# A nanobody against a charged face of a single-stranded DNA-binding protein

This site on a single-stranded DNA-binding protein from Cytophagales mixes acidic side chains with arginines, exposed strand backbone and a little hydrophobic surface. A binder has to replace the water around those polar groups with suitable partners while keeping like charges apart. All structures here are modeled, so every effect on binding is a prediction rather than a measurement.

Target sequence: MKISVEKGEAKGFLPDGRHTVTITRIDEGVSEHQNVPYFAAHMESEDGYVDQRFYNSPAGHPIILSLYAAVGIKPEEGKDLDTKQLVGKHLSVEVSDHSYADPATGNERSIRQATGFRAA

Starting nanobody: QVQLVESGGGLVQAGGSLRLSCAASGFTVSSYAMRWYRQAPGKEREWVAAIIGIRGSTYYADSVKGRFTISRDNAKNTVYLQMNSLKPEDTAVYYCNVQKKLSRYTAENYWGQGTQVTVSA

This is the structural model for those sequences.
Amino acid sequence: MKISVEKGEAKGFLPDGRHTVTITRIDEGVSEHQNVPYFAAHMESEDGYVDQRFYNSPAGHPIILSLYAAVGIKPEEGKDLDTKQLVGKHLSVEVSDHSYADPATGNERSIRQATGFRAA
Amino acid sequence: QVQLVESGGGLVQAGGSLRLSCAASGFTVSSYAMRWYRQAPGKEREWVAAIIGIRGSTYYADSVKGRFTISRDNAKNTVYLQMNSLKPEDTAVYYCNVQKKLSRYTAENYWGQGTQVTVSA
């Protein structure tokens, strides 16, 4: 394997545990099989990143609200939350694996996830 | 082909020390997050420590902070876990791990065979 030495490669995943991070980017999309709208928050520190999807669904809404509370944004009844408000915000997150076996090969794979949102 | 081979486990009295080694091949340890996990019988696998990046930043689970030190020797392509002030609760099979990134969200895990650590009261 060859790695370019003179360039700052994209950061790797943050290790497990609690990290103070900054949300530096929000991307939006829909899920591949169920067409559920989502946004993905890119959360990073000096030592790595984690990307976390937040689904715009009944199950996902409490999780989104906990994210906004952690960054100090209170939702107002009757107003939509704007995901662009999250860019530049700081918070504390718990980073972990959600592991699964690849059904085709049996190899262990992980989704890296951020949970447990708290004020920084 | 990625290989991880742990060694250095054994039986030790509470309060004692052990140093585990993880010899890696098929990749350069300084290029990846190298992690130690442990698993006691009947329990889920638990993350213990990590060393990442060119600068070798280190991270520890709360249960081992101040007692365990992760390090690496890039010339030998080997990662170490120095375990001091061992407690019976540290009894487990210890595994070395590397993740290879597949996407912005996912990775493939590679594990060693494990080395047994047993801490007697």

Residues are numbered sequentially along each chain, not by an antibody convention. Every mutation is in the nanobody, and each mutant is compared with the parent sequence, the best design up to that point.

## CDR2 and the flanking acidic residues

Y59P removes a CDR2 tyrosine that rests against target P15, H19 and D47 and hydrogen-bonds to D47. The result is a predicted loss. Proline only grazes P15 and D47, probably because it has neither the reach nor a hydrogen-bond donor.

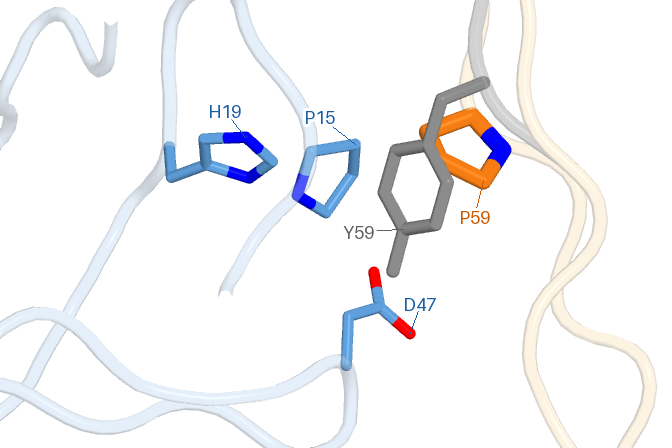
Y59P beside target P15, H19 and D47, with the old side chain in gray, the new one in orange and target residues in blue. The close-ups each come from a single predicted structure, whose polar contacts are dashed; a bond that most other predictions lack is treated as absent in the text.

R35V+R104K changes two arginines: R35 in CDR1 forms salt bridges with target D16 and D97, and R104 in CDR3 with target D27 and D51. This mutant is expected to hurt badly, and the model cannot place it reliably. Valine gives up the charge and lysine the broad guanidinium group, so either could be responsible.

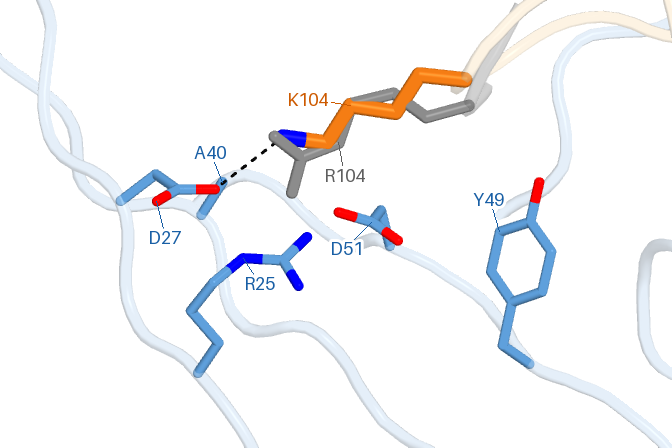
R104K among target R25, D27, Y49 and D51.

## CDR3 along the target strand, and nearby CDR2 positions

G53K+T106V pairs a CDR2 glycine that makes no lasting contact with a CDR3 threonine lying against target I111. Together they give a predicted gain and become the parent sequence. K53 brushes target A10, K11 and G12, V106 leans on target R109, and the nanobody's E108 gains a salt bridge to that arginine. Better engagement of R109 may be the reason, though neither mutation is tested alone.

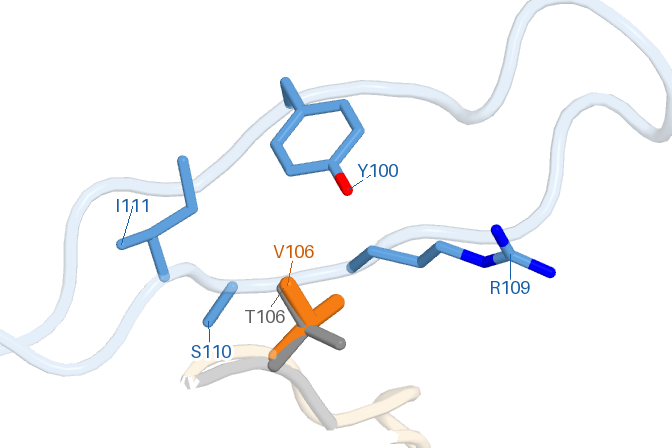
T106V near target Y100, R109, S110 and I111.

L102P+V106E+E108S alters three CDR3 residues that all touch target R109, with nanobody E108 also hydrogen-bonding to target N107. A large loss is predicted, with no dependable docking arrangement. Removing the salt bridge and nonpolar cover while constraining the loop with proline may be too much at once.

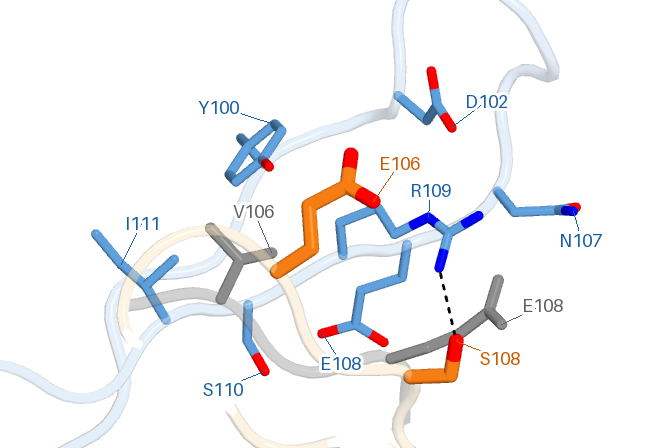
V106E and E108S beside target N107, R109 and I111.

In I52V+K100R+S103N, the CDR2 isoleucine contacts target P15 and D47, while in CDR3 K100 has no steady partner and S103 skims target F13 and Y49. The combination is expected to help, and all three are carried forward. V52 keeps the same partners, R100 still has none, and N103 skims F13. Nanobody A50 now reaches P15, hinting at a closer fit, but the contacts explain little else.

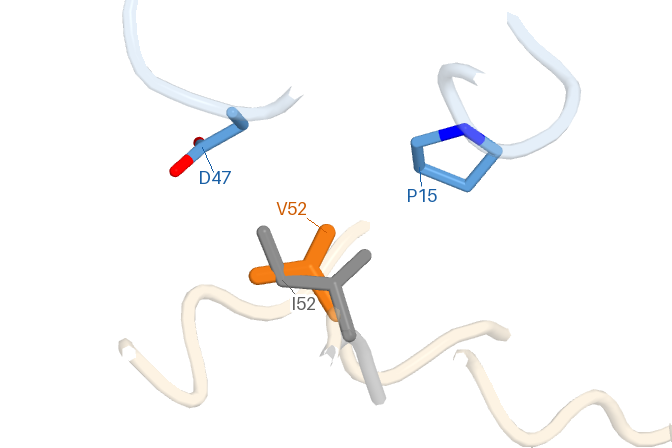
I52V against target P15 and D47.

K101R swaps a CDR3 lysine that lies against target F13 and hydrogen-bonds to target Y49. The prediction is essentially unchanged, so lysine stays. Arginine keeps both interactions and also leans on Y49, suggesting that either long, basic side chain serves.

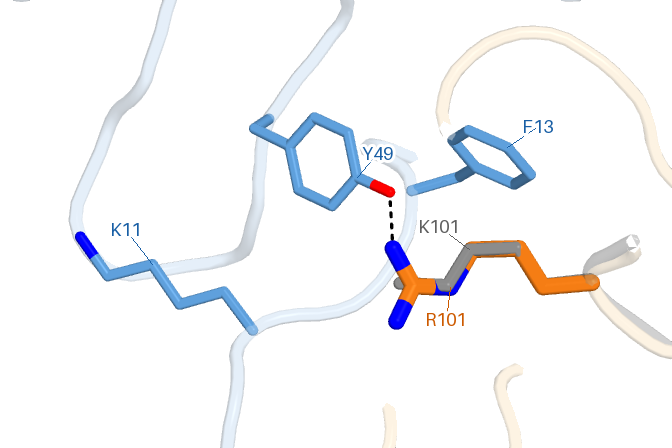
K101R with target K11, F13 and Y49.

N109S shortens a CDR3 asparagine that pairs backbone to backbone with target E108 and makes further hydrogen bonds to target E108 and S110. This is expected to hurt. Serine preserves the backbone pairing but loses the other bonds, probably because it is too short to stand in for the amide.

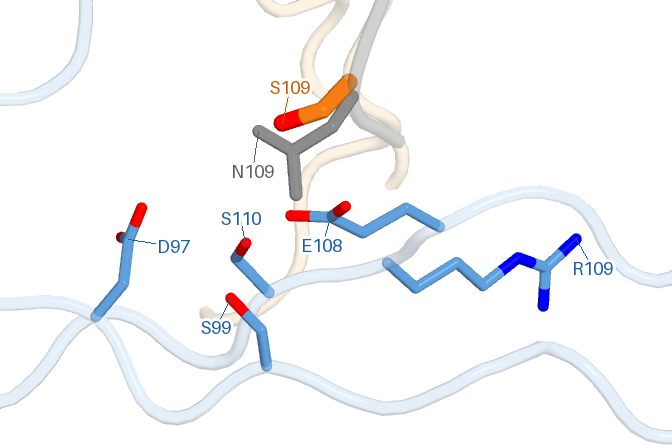
N109S beside target E108, R109 and S110.

Y59K+Y105F+A107P removes the ring by target P15, H19 and D47 and alters two CDR3 residues. Y105 covers target D51 and R53 and A107 touches target F13, while their backbones bond to target R112 and S110, respectively. The predicted loss is large, and no trustworthy complex emerges. Proline has no backbone NH and could disrupt the strand pairing, although the other mutations may contribute.

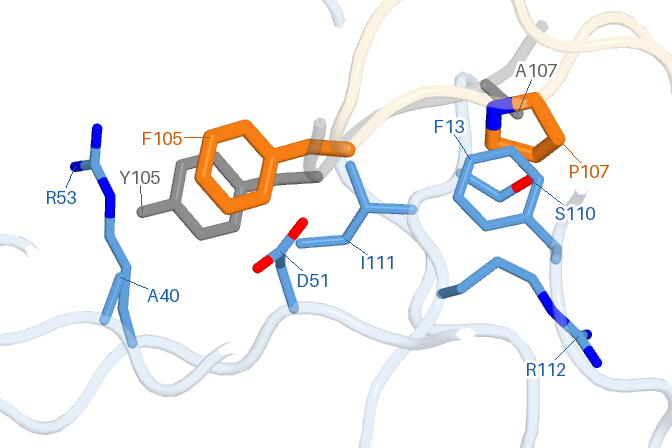
Y105F and A107P near target F13, D51, R53, S110 and R112.

K101V+R104Q+N109H replaces the residues bonded to target Y49, to D27 and D51, and to E108 and S110, respectively. The outcome is a predicted loss. V101 keeps only the F13 contact, Q104 trades its salt bridges for a hydrogen bond to D51, and H109 holds S110 but loses the side-chain bond to target E108. Framework Y37 also lets go of target D16, so the cost may be spread over several polar interactions.

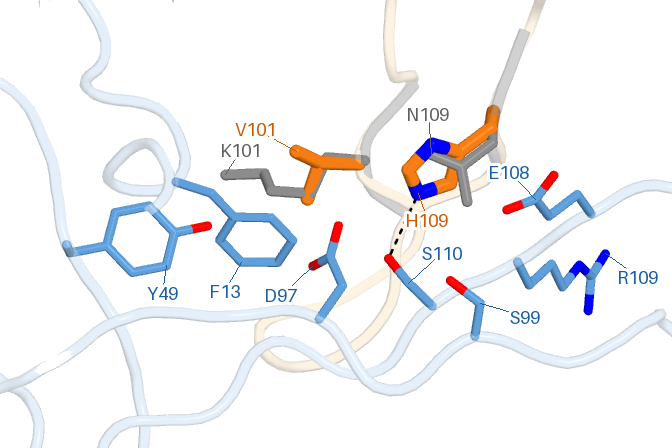
K101V and N109H with target F13, Y49, E108 and S110.

## The aspartates and the P15 loop

R35M+R104I puts nonpolar side chains in place of the arginines that pair with target D16 and D97 and with D27 and D51. It is expected to hurt considerably. M35 touches target P15 and I104 touches target Y49 and D51, but the salt bridges are gone, and nanobody Y105 slips off target R53. Nonpolar contact is probably poor compensation for leaving carboxylates unpaired.

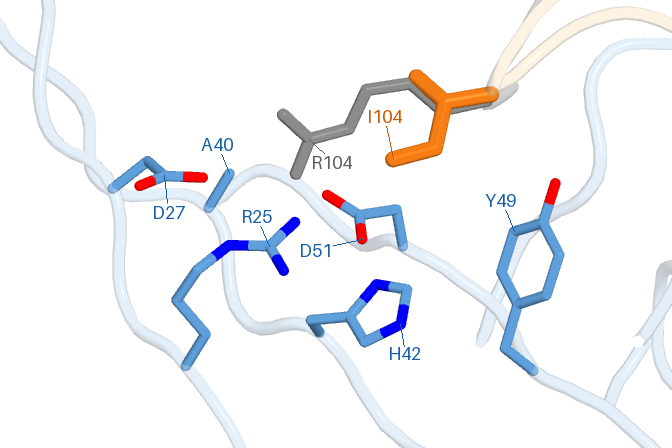
R104I among target R25, D27, Y49 and D51.

V52Y+N109H enlarges the valine by target P15 and D47 and replaces the asparagine bonded to target E108 and S110. A large predicted loss follows. Y52 leaves D47 to lie along target F13, L14 and P15, bonding to the F13 backbone. H109 again lacks the side-chain bond to E108, and nanobody Q99 loses its hydrogen bond to target D97. The bulkier residues may make their new contacts by displacing neighbors.

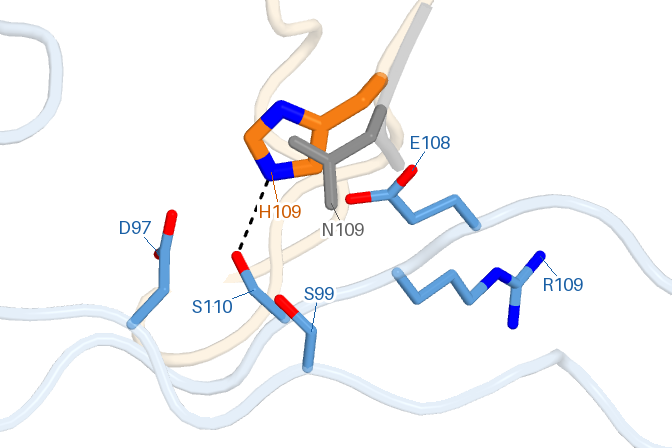
N109H near target D97, E108, R109 and S110.

R35Y+Y59F+Y105F replaces the arginine between target D16 and D97 and strips the hydroxyls from the tyrosines at target D47 and at D51 and R53. Here too the predicted loss is large. Y35 turns to target P15 and R112, hydrogen-bonding to the latter, but forms no salt bridge. Both phenylalanines keep their ring contacts, yet F59 loses the bond to D47 and F105 the backbone bond to R112. The rings apparently cannot make up for the missing polar interactions.

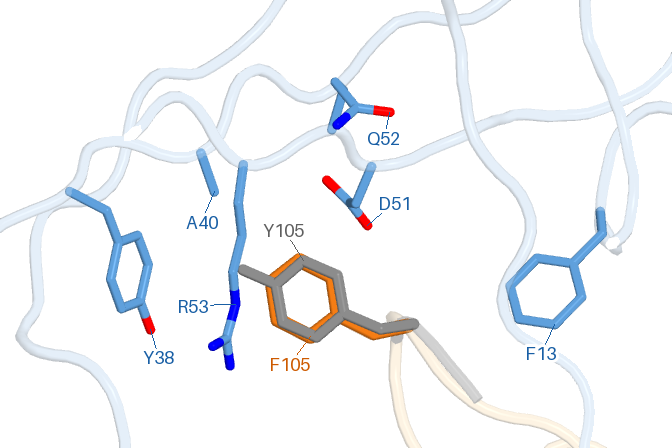
Y105F near target F13, D51 and R53.

Y59F+Q99N removes the hydroxyl that bonds to target D47 and shortens the CDR3 glutamine that bonds to target D97. Conservative as this looks, it is expected to hurt a great deal. F59 keeps only its packing, N99 switches to target R112, and nanobody N109 loses its bond to target S110. Each aspartate loses a donor, a plausible cause that cannot be divided between the mutations.

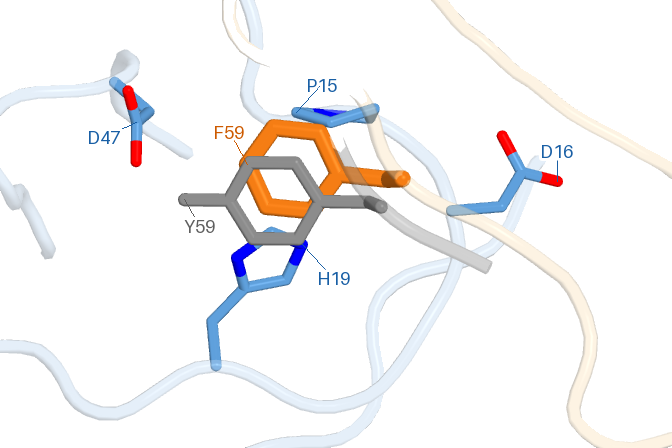
Y59F with target P15, D16, H19 and D47.

A33M extends a CDR1 alanine that makes no consistent contact with the target. It brings a predicted gain and joins the parent sequence. Methionine reaches target P15, and its flexible, nonpolar chain probably fills unused space beside the proline ring.

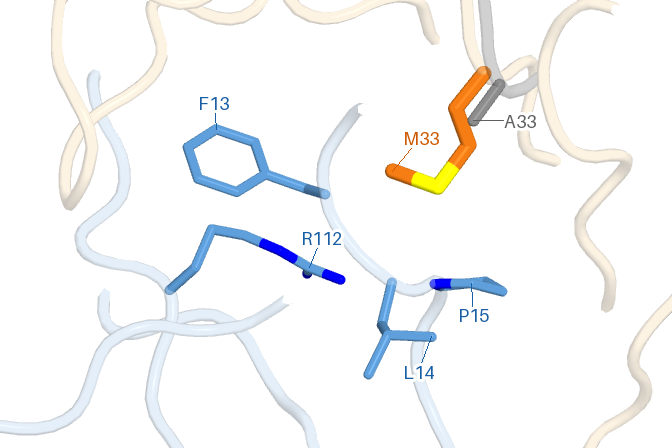
A33M near target F13, L14, P15 and R112.

R55Q+N103Y neutralizes a CDR2 arginine that forms salt bridges with target E46 and D47, and enlarges an asparagine that skims target F13 and Y49. The pair produces a large predicted loss. Q55 manages only a hydrogen bond to D47, Y103 grazes target R109, and nanobody E108 loses its salt bridge to R109. Lost charge pairing is a likely cause, perhaps compounded by the tyrosine shifting CDR3.

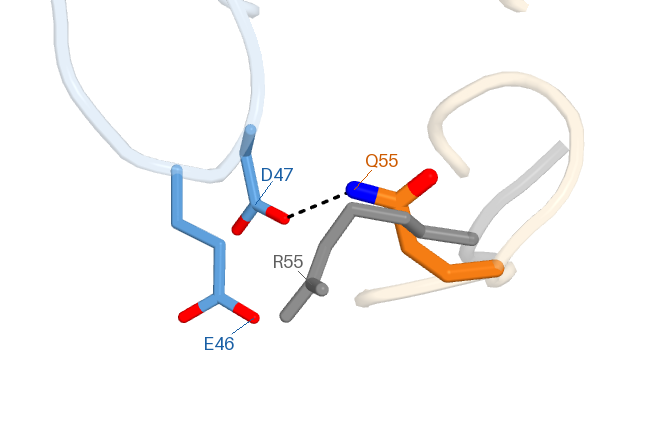
R55Q beside target E46 and D47.

Y59H exchanges the tyrosine against target P15, H19 and D47 for a smaller ring. The predicted effect is neutral, and the parent sequence keeps tyrosine. Histidine still contacts P15 and H19 and hydrogen-bonds to D47. It offers both a ring and a donor, a combination that proline, lysine and phenylalanine lack.

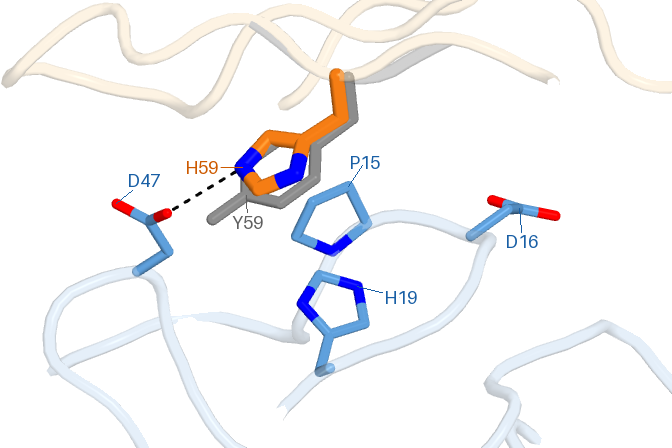
Y59H with target P15, D16, H19 and D47.

R35Q+N103L replaces the arginine paired with target D16 and D97 and the asparagine at the edge of target F13 and Y49. This is expected to hurt severely. Q35 finds no stable partner, L103 only brushes F13, and framework Y37 and W47 lose contacts with target D16 and G17. The missing charge is the likelier cause, since position 103 makes so little contact, but it is not isolated.

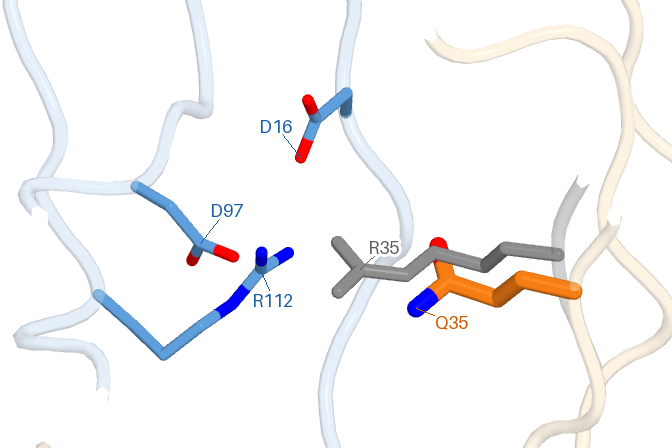
R35Q near target D16, D97 and R112.

K101R, now in the M33 background, again replaces the lysine at target F13 and Y49. No appreciable change is predicted, and lysine is retained. Arginine reproduces the F13 contact and the Y49 hydrogen bond, apparently adding nothing useful.

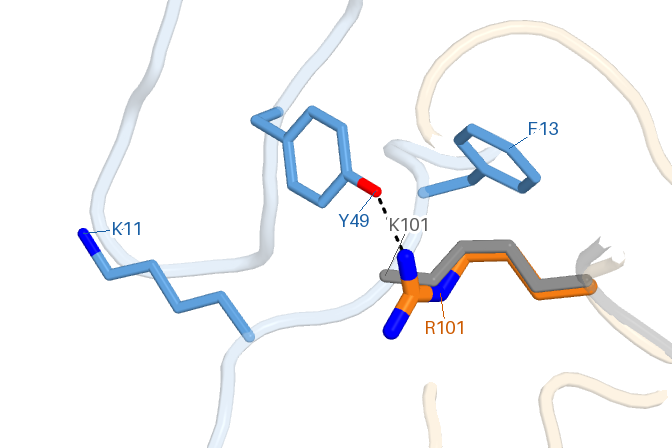
K101R beside target K11, F13 and Y49.

## The whole interface

The best design carries A33M+I52V+G53K+K100R+S103N+T106V. It is a large predicted gain over the start, and its interface is modeled with confidence.

Final nanobody: QVQLVESGGGLVQAGGSLRLSCAASGFTVSSYMMRWYRQAPGKEREWVAAIVKIRGSTYYADSVKGRFTISRDNAKNTVYLQMNSLKPEDTAVYYCNVQRKLNRYVAENYWGQGTQVTVSA

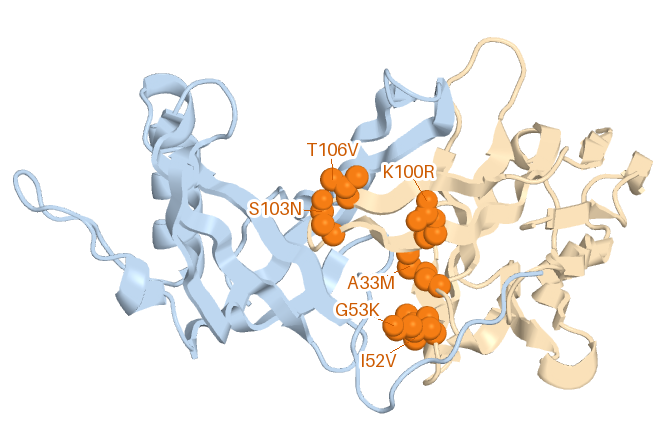
The final complex, with the target in pale blue, the nanobody in pale orange and side chains that differ from the start as orange spheres.

The predictions favor nanobody arginines facing the target's acidic groups: R35 for D16 and D97, R55 for E46 and D47, and R104 for D27 and D51. Every mutant replacing one is a predicted loss, though each also carries other mutations. They favor well-placed donors too: tyrosine or histidine at 59 for target D47, lysine or arginine at 101 for target Y49, asparagine at 109 for target E108 and S110, and probably glutamine at 99 for target D97.

Around target P15, the models prefer nonpolar side chains, with methionine at 33 and a compact residue at 52. They keep the backbone of nanobody positions 105, 107 and 109 paired with the target strand, and surround target R109 with nanobody L102, V106 and E108. They argue against proline at 59 and, less directly, against proline in the contacting stretch of CDR3, a bulky ring at 52, and trading salt bridges or hydrogen bonds for nonpolar contact.